# Fitting an antibody to an acidic surface on a HicB-like antitoxin

A surface that mixes carboxylates with exposed hydrophobic groups poses a double problem: a binder must cover the nonpolar side chains without burying charges or backbone groups that have no partner. The site studied here, on a HicB-like antitoxin domain-containing protein from Salinibacter, was of this kind. The binder was an antibody Fv, altered by a script in successive steps, each applied to the best design so far, called the template. All structures and binding outcomes were computed rather than measured, and experiments might show otherwise.

Target sequence: MSETFDEQYPNVAWWCQGQGWIELGRDEVSTSVTCVLDIEGLLWEGDDRYETVDEALSEADEFIEQWRVEHGYAPE

Starting design: VH: QVQLVQSGAEVKKPGASVKVSCKAFGYTFTPYLIHWVRQAPGQGLEWVGWIYPYNGKTNYAQKFQGRVTMTRDTSISTAYMELSRLRSDDTAVYYCARKNEEEPLKIIWGQGTMVTVSS VL: DIQMTQSPSSVSASVGDRVTIACRASESISRNLNWYQQRPGKAPQLLIYAASNLVSGVPSRFSGSGSGTDFTLTINSLQPEDFATYYCQQIGSFRRTFGGGTKLEIK

Folding the sequences together gives this model.
């Protein structure tokens, strides 16, 4: 039936628990919906034409999944 | 123990280039951005750019576009910053910095490299 | 690049005082601002990330606030070891930018 946020966006959930944070709905100058950040700042910015927040979060989740692979934190 | 160790001080003439190295010890090199920050004597901090060692992608401050090149050699866990067409106002201490994943969201700084540009 | 304007450029205060340092961004950076402390002859140290989150080990007398374009760093009950220069840095764009710094001098 319906998934929890953590089930639908497991990598975003993982990121927000210890690595950093995300930002939804950027400023009026930028149309980017989702950004992935940590204490060193902006790491990734999503496409600026998402129709829904679910689409934006899916893109962020994919970025974080790849980041985890590159950093040795791949999901099991 | 995690640390960043930079190459030694450099003295250069105007028009020359300088290449500063930053070697990472203590954990995996490729996964984290390396930032370069400079500070002229008695002045404030100035962000130069970053490199992502995993794939070599870079981003530079607008002021340095066309004069700075950041590279890395992953086999020796070392990042480099090369600044060309040096001028006297490039005289500064140049730092590398990265995230310290092992300790609660801290940033590790290299010891700094003094670059002096004089005629 | 996003410009960061920091004020005052210097401040003189006594031990026990409350000191406030301001930083203004040329466009909104949400809450994506770091504060650094730099003691003479040393590399900078991160005090606060994302406007208001204290780094582990930083004394609770330090606090940060703000969002959008206007941010403050506050030091409550100033201590002798707080004599340093303080910098803000926007981290909301790929090309980061520091403020000009605030030198804190003990009277």

Residues were numbered sequentially along each chain, not by an antibody scheme. In the starting model, both chains converged on target residues Asp38 to Glu45, a loop and the following strand. The heavy chain also reached target Glu70 and His71 on a helix, while the light chain met target Trp21 and Glu23.

## 1. Heavy-chain Leu33Tyr

Heavy-chain Leu33, in CDR-H1, rested against target Leu43. Leu33Tyr weakened predicted binding. The variant could not be placed reliably on the target, so its contacts were unknown. A rigid phenol may have fitted poorly where the aliphatic side chains had met.

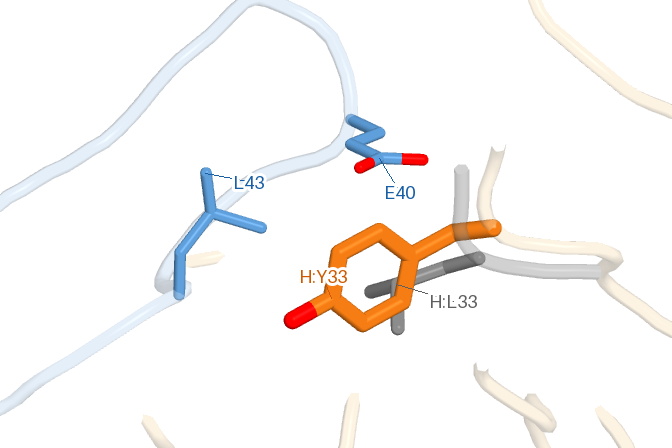
Heavy-chain Leu33Tyr is overlaid on the template pose near target Glu40 and Leu43, with the old side chain gray, the new one orange and target residues blue. Each close-up shows one of several predicted models, with close polar atoms joined by dashes; the text follows the consensus of the predictions, so the two can differ.

## 2. Heavy-chain Leu33Arg

The same leucine, neighbour to target Leu43, was changed to arginine. The predicted consequence of Leu33Arg was weakened binding. No dependable complex emerged. Although the target was acidic, a charged group was probably a poor substitute at this nonpolar contact.

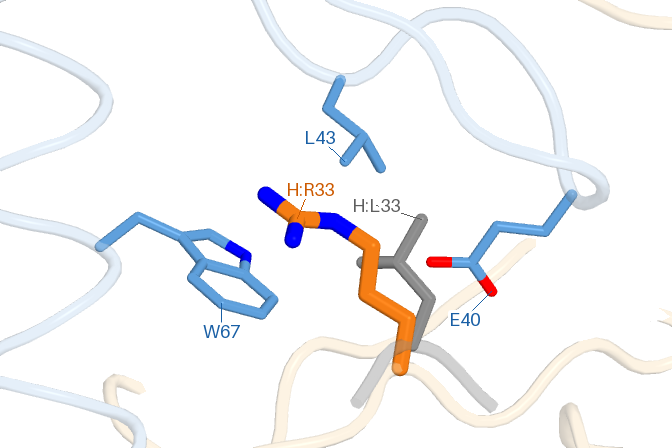
Heavy-chain Leu33Arg is overlaid on the template pose beside target Glu40, Leu43 and Trp67.

## 3. Heavy-chain Lys99Gln

Heavy-chain Lys99, in CDR-H3, formed a salt bridge with target Asp38 and a hydrogen bond to target Gln19. With Lys99Gln, the modelled association seemed to deteriorate. The binding geometry became uncertain. Glutamine can form hydrogen bonds but carries no charge, which suggested that the ion pair mattered.

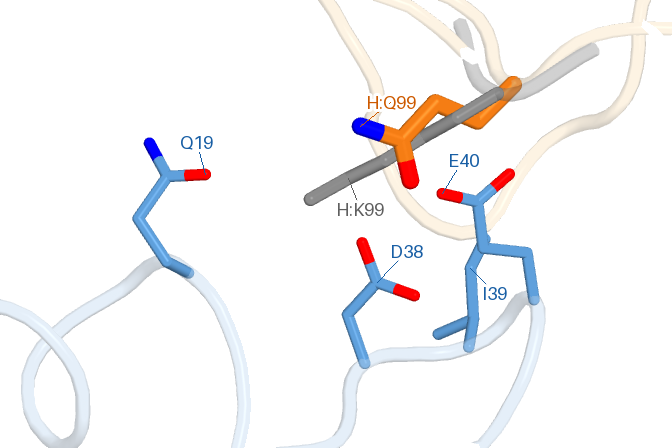
Heavy-chain Lys99Gln is superimposed on the template pose with target Gln19, Asp38, Ile39 and Glu40.

## 4. Heavy-chain Leu33Thr

Here Leu33Thr was examined, again at the heavy-chain contact with target Leu43. Predicted binding was diminished by it, and no trustworthy pose was obtained. Threonine may have been too short and polar. Together with tyrosine and arginine, it pointed to a preference for leucine's shape and aliphatic character.

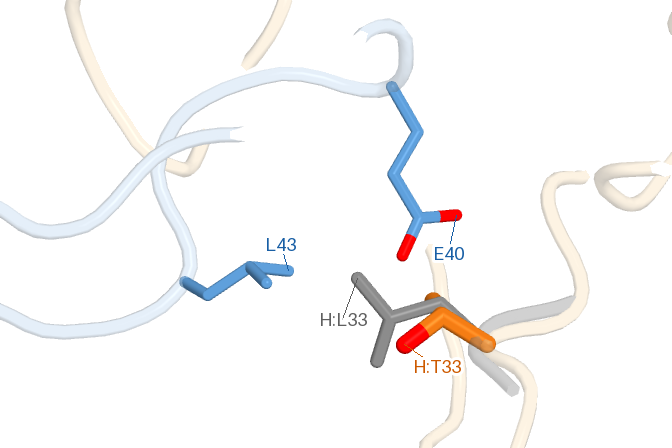
Heavy-chain Leu33Thr is overlaid on the template pose next to target Glu40 and Leu43.

## 5. Light-chain Arg96Gly

Light-chain Arg96, in CDR-L3, hydrogen-bonded to the backbone of target Glu40 and Leu42 and lay against Gly41 between them. Arg96Gly weakened computed binding. The model settled on no clear orientation, plausibly because removing the side chain released this hold on the target's backbone.

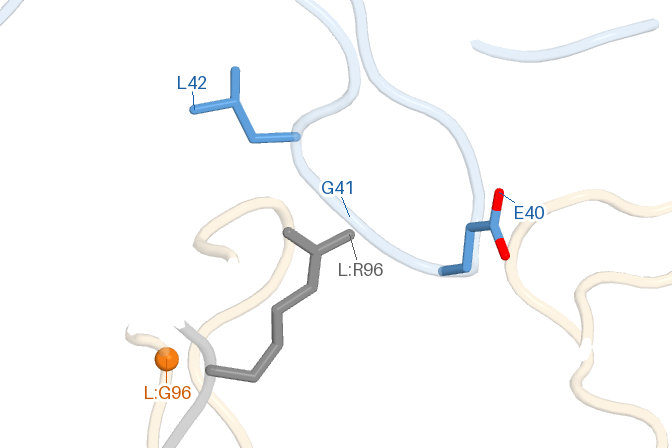
Light-chain Arg96Gly is superimposed on the template pose with target Glu40, Gly41 and Leu42.

## 6. Heavy-chain Ile107Trp

Heavy-chain Ile107, in CDR-H3, only grazed target Ile39. The consequence of Ile107Trp was weakened binding in the prediction. The complex was too uncertain to interpret, but the bulky indole may have crowded the target loop or displaced CDR-H3.

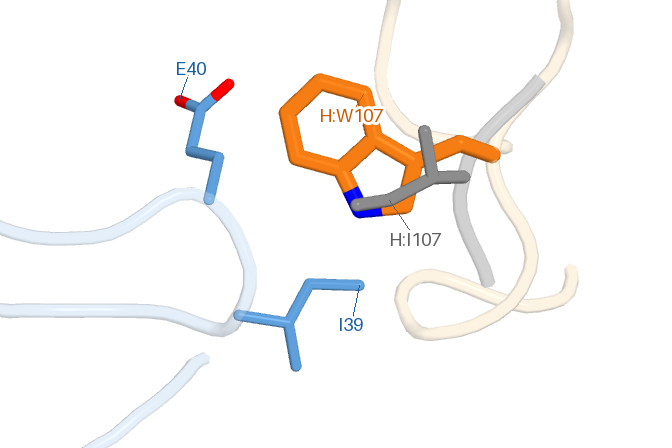
Heavy-chain Ile107Trp is overlaid on the template pose near target Ile39 and Glu40.

## 7. Light-chain Tyr49Met

Light-chain Tyr49, a framework residue, lay against target Trp21 and Ile39. With Tyr49Met, the predicted association seemed to deteriorate. No reliable arrangement was found. Flexible methionine presumably could not replace the broad, flat surface that the ring had offered these hydrophobic residues.

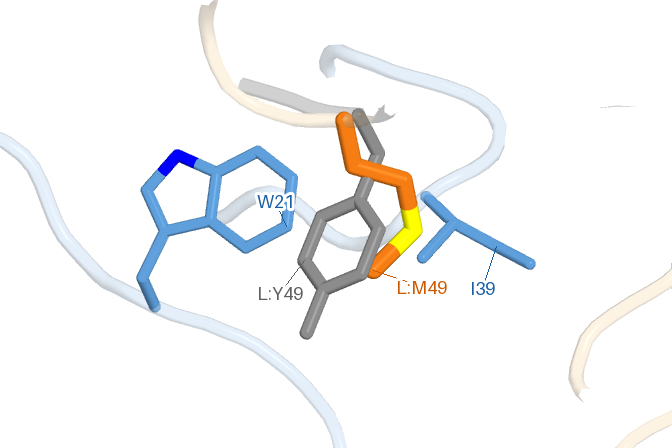
Light-chain Tyr49Met is superimposed on the template pose beside target Trp21 and Ile39.

## 8. Light-chain Asn32Asp

Here Asn32Asp was examined in CDR-L1, where light-chain Asn32 hydrogen-bonded to target Trp21 and Glu23 and touched target Leu37. Predicted binding was greatly enhanced by it, and the variant became the template.

Asp32 lost those contacts and sat close to the like charge of target Glu23. Light-chain Ser30 also lost its hydrogen bond to that glutamate, while heavy-chain Tyr52 gained one to target His71. These contacts did not explain so large a gain. Attraction to nearby target Arg26 may have contributed, although no steady salt bridge appeared in this model.

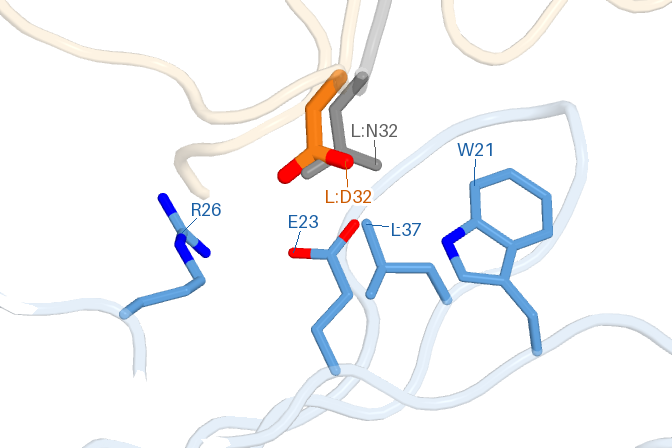
Light-chain Asn32Asp is shown with target Trp21, Glu23, Arg26 and Leu37.

## 9. Light-chain Arg96Gln

In the new template, light-chain Arg96 still held the backbone of target Glu40 and Leu42 and touched Gly41. Arg96Gln weakened predicted binding. Glutamine kept only the bond to the Glu40 backbone. Heavy-chain His35 lost its hydrogen bond to target Glu40, while heavy-chain Lys99 gained one through its backbone. As with glycine, the likely deficit was arginine's reach and positive charge.

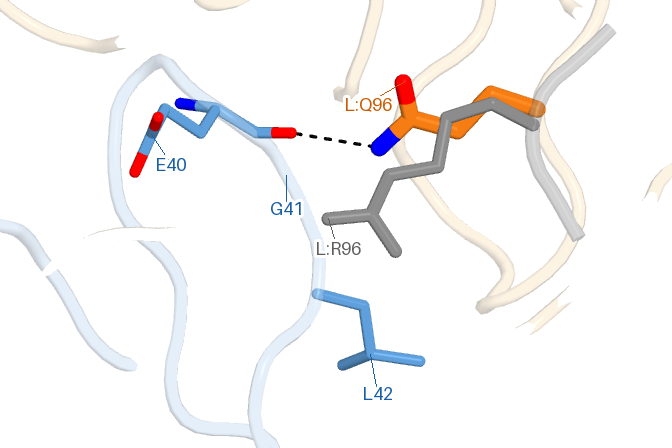
Light-chain Arg96Gln is shown beside target Glu40, Gly41 and Leu42.

## 10. Light-chain Ser93Val

Light-chain Ser93, in CDR-L3, made marginal contact with target Leu42. The computed consequence of Ser93Val was preserved binding, and the template was kept. Valine merely brushed target Arg26 and Leu42, while heavy-chain Tyr52 exchanged its bond to target His71 for packing against Glu70. Position 93 appeared too peripheral for added hydrophobicity to help.

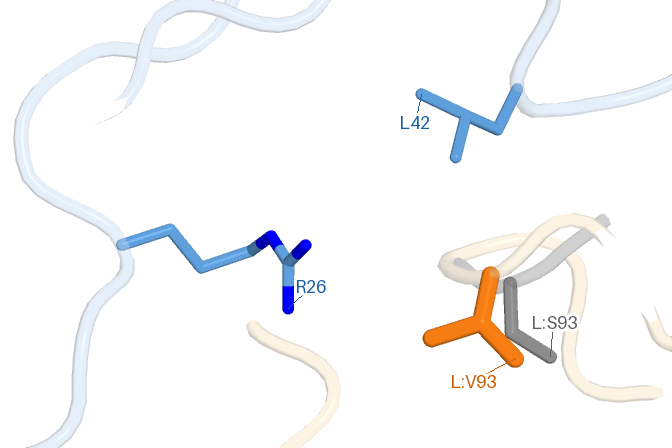
Light-chain Ser93Val is shown near target Arg26 and Leu42.

## 11. Light-chain Ile91Leu

Light-chain Ile91, in CDR-L3, contacted target Trp21 and Gly41 and shared a main-chain hydrogen bond with target Leu42. With Ile91Leu, the modelled association seemed to deteriorate. Leucine retained that bond and the Gly41 contact but touched target Glu40 instead of Trp21. Heavy-chain Leu33 and His35 lost their contacts with Glu40, although the heavy-chain Lys99 backbone gained a bond to it. Moving the side-chain branch may have disturbed how the target loop sat between the chains.

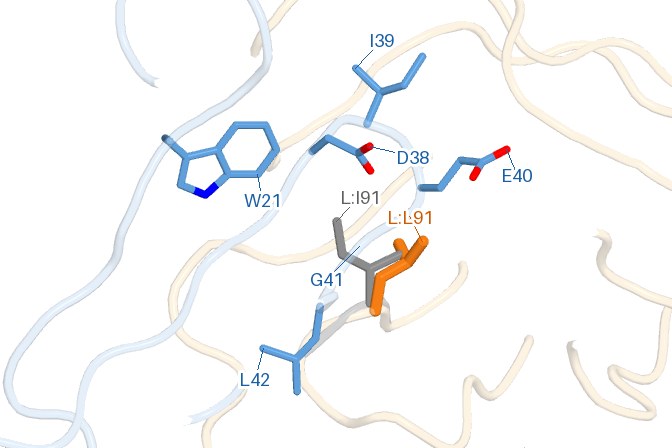
Light-chain Ile91Leu is shown with target Trp21 and Asp38 through Leu42.

## 12. Light-chain Gly92Ser

Here Gly92Ser was examined, at a CDR-L3 position that scarcely reached target Leu42. Predicted binding was essentially unaffected by it, and the change was not retained. Serine made equally faint contact, and heavy-chain Leu105 no longer rested on target Ile39. There seemed to be room for a small side chain but little for it to gain.

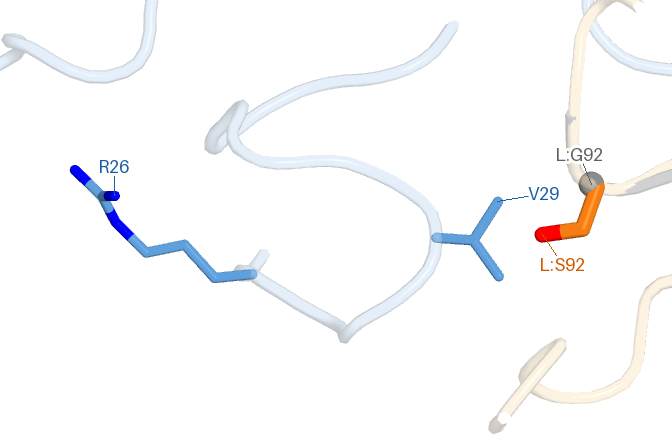
Light-chain Gly92Ser is shown near target Arg26 and Val29.

## 13. Light-chain Asp32Lys

Light-chain Asp32 lay near target Glu23, and this step reversed its charge. Asp32Lys greatly weakened predicted binding. The variant had no credible pose. Considering Glu23 alone would have recommended lysine, but its length or repulsion from target Arg26 may have prevailed. That reading fitted the predicted preference for aspartate over both asparagine and lysine.

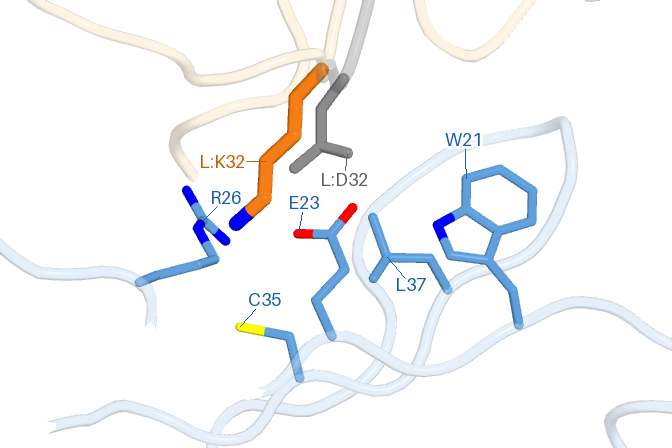
Light-chain Asp32Lys is overlaid on the template pose with target Trp21, Glu23, Arg26, Cys35 and Leu37.

## 14. Heavy-chain Ile107Gly

In this template, heavy-chain Ile107 was in contact with target Ile39. The predicted consequence of Ile107Gly was preserved binding, and isoleucine was kept. Glycine made no persistent contact. Among several shifts, heavy-chain Pro104 met target Ile39 as Lys99 left it, and heavy-chain Leu33 parted from target Leu43. Such rearrangement may have compensated, and the position apparently tolerated lost bulk better than the added bulk of tryptophan.

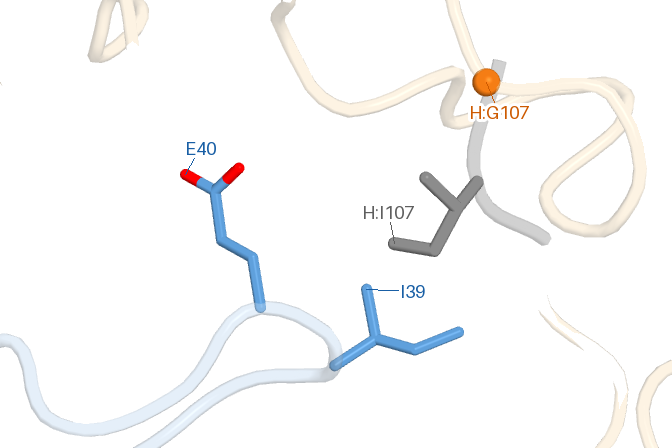
Heavy-chain Ile107Gly is shown beside target Ile39 and Glu40.

## 15. Light-chain Ile91Thr

This step returned to light-chain Ile91, which lay against target Trp21 and Gly41. With Ile91Thr, the computed association seemed to hold, and the template stayed unchanged. Threonine kept the Gly41 contact and the main-chain bond to target Leu42. Since both threonine and leucine lost Trp21, that loss alone could not explain leucine's penalty. The β-branch shared by threonine and isoleucine was the likelier requirement.

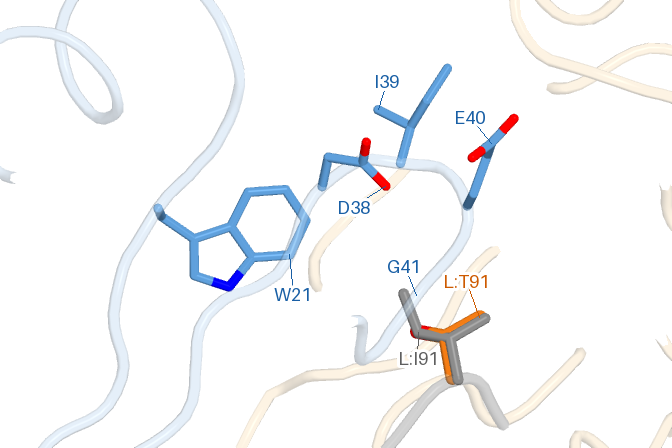
Light-chain Ile91Thr is shown with target Trp21 and Asp38 through Gly41.

## 16. Heavy-chain Lys99Arg

Here Lys99Arg was examined. In the template, heavy-chain Lys99 paired with target Asp38, touched Ile39 and hydrogen-bonded to the Gln19 backbone. Predicted binding was greatly enhanced by the change, which was carried forward.

Arginine preserved the salt bridge, the Ile39 contact and the backbone bond, and also engaged the side chain of target Gln19. Elsewhere, heavy-chain Thr30 gained a hydrogen bond to target His71, and heavy-chain Pro31 gained packing and a backbone hydrogen bond with target Trp67. The guanidinium group probably bridged Asp38 and Gln19 more fully, which may have seated CDR-H1 against the helix.

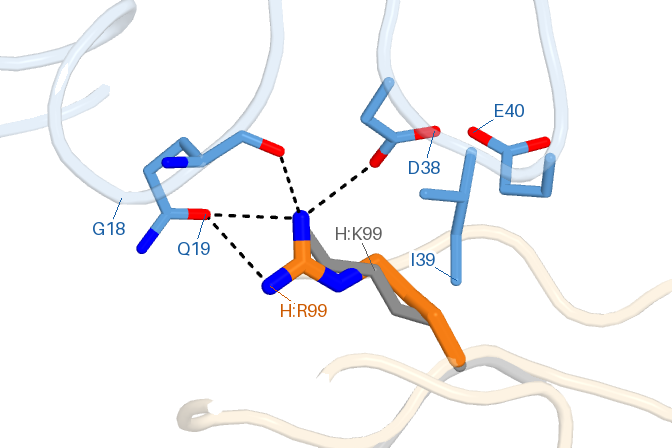
Heavy-chain Lys99Arg is shown with target Gly18, Gln19, Asp38, Ile39 and Glu40.

## The resulting design and the preferences of the site

The best design combined light-chain Asn32Asp + heavy-chain Lys99Arg and was predicted to bind far better than the starting Fv.

Final design: VH: QVQLVQSGAEVKKPGASVKVSCKAFGYTFTPYLIHWVRQAPGQGLEWVGWIYPYNGKTNYAQKFQGRVTMTRDTSISTAYMELSRLRSDDTAVYYCARRNEEEPLKIIWGQGTMVTVSS VL: DIQMTQSPSSVSASVGDRVTIACRASESISRDLNWYQQRPGKAPQLLIYAASNLVSGVPSRFSGSGSGTDFTLTINSLQPEDFATYYCQQIGSFRRTFGGGTKLEIK

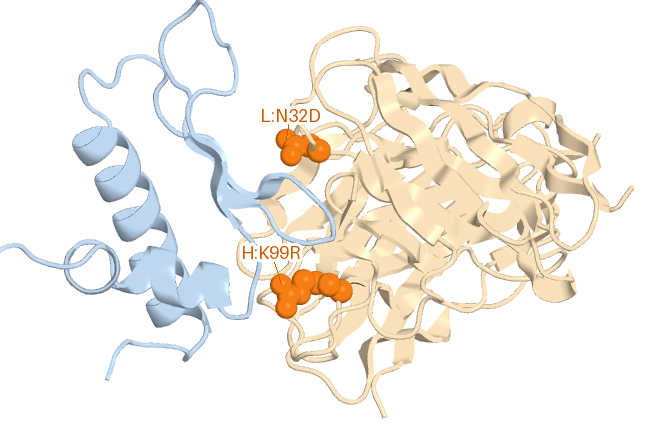
The whole final complex is shown with the target pale blue, the binder pale orange and side chains that differ from the start as orange spheres.

In this confidently modelled interface, light-chain Asp32 formed a salt bridge with target Arg26 while remaining near Glu23, and light-chain Arg96 formed one with target Glu40.

The predictions favored charges matched to their local partners. Arginine was preferred at heavy-chain 99, bridging target Asp38 and Gln19, and at light-chain 96, holding the target backbone around Gly41. Despite the target's acidity, light-chain 32 was best served by a short carboxylate. Around these charges, the models favored aliphatic leucine at heavy-chain 33 against target Leu43, aromatic tyrosine at light-chain 49 against target Trp21 and Ile39, and a β-branched residue at light-chain 91.

The predictions argued against neutral residues at either arginine position, lysine at light-chain 32, leucine at light-chain 91, methionine at light-chain 49, tryptophan at heavy-chain 107, and polar or larger residues at heavy-chain 33. The small substitutions tried at light-chain 92 and 93 were tolerated but brought no expected gain in binding.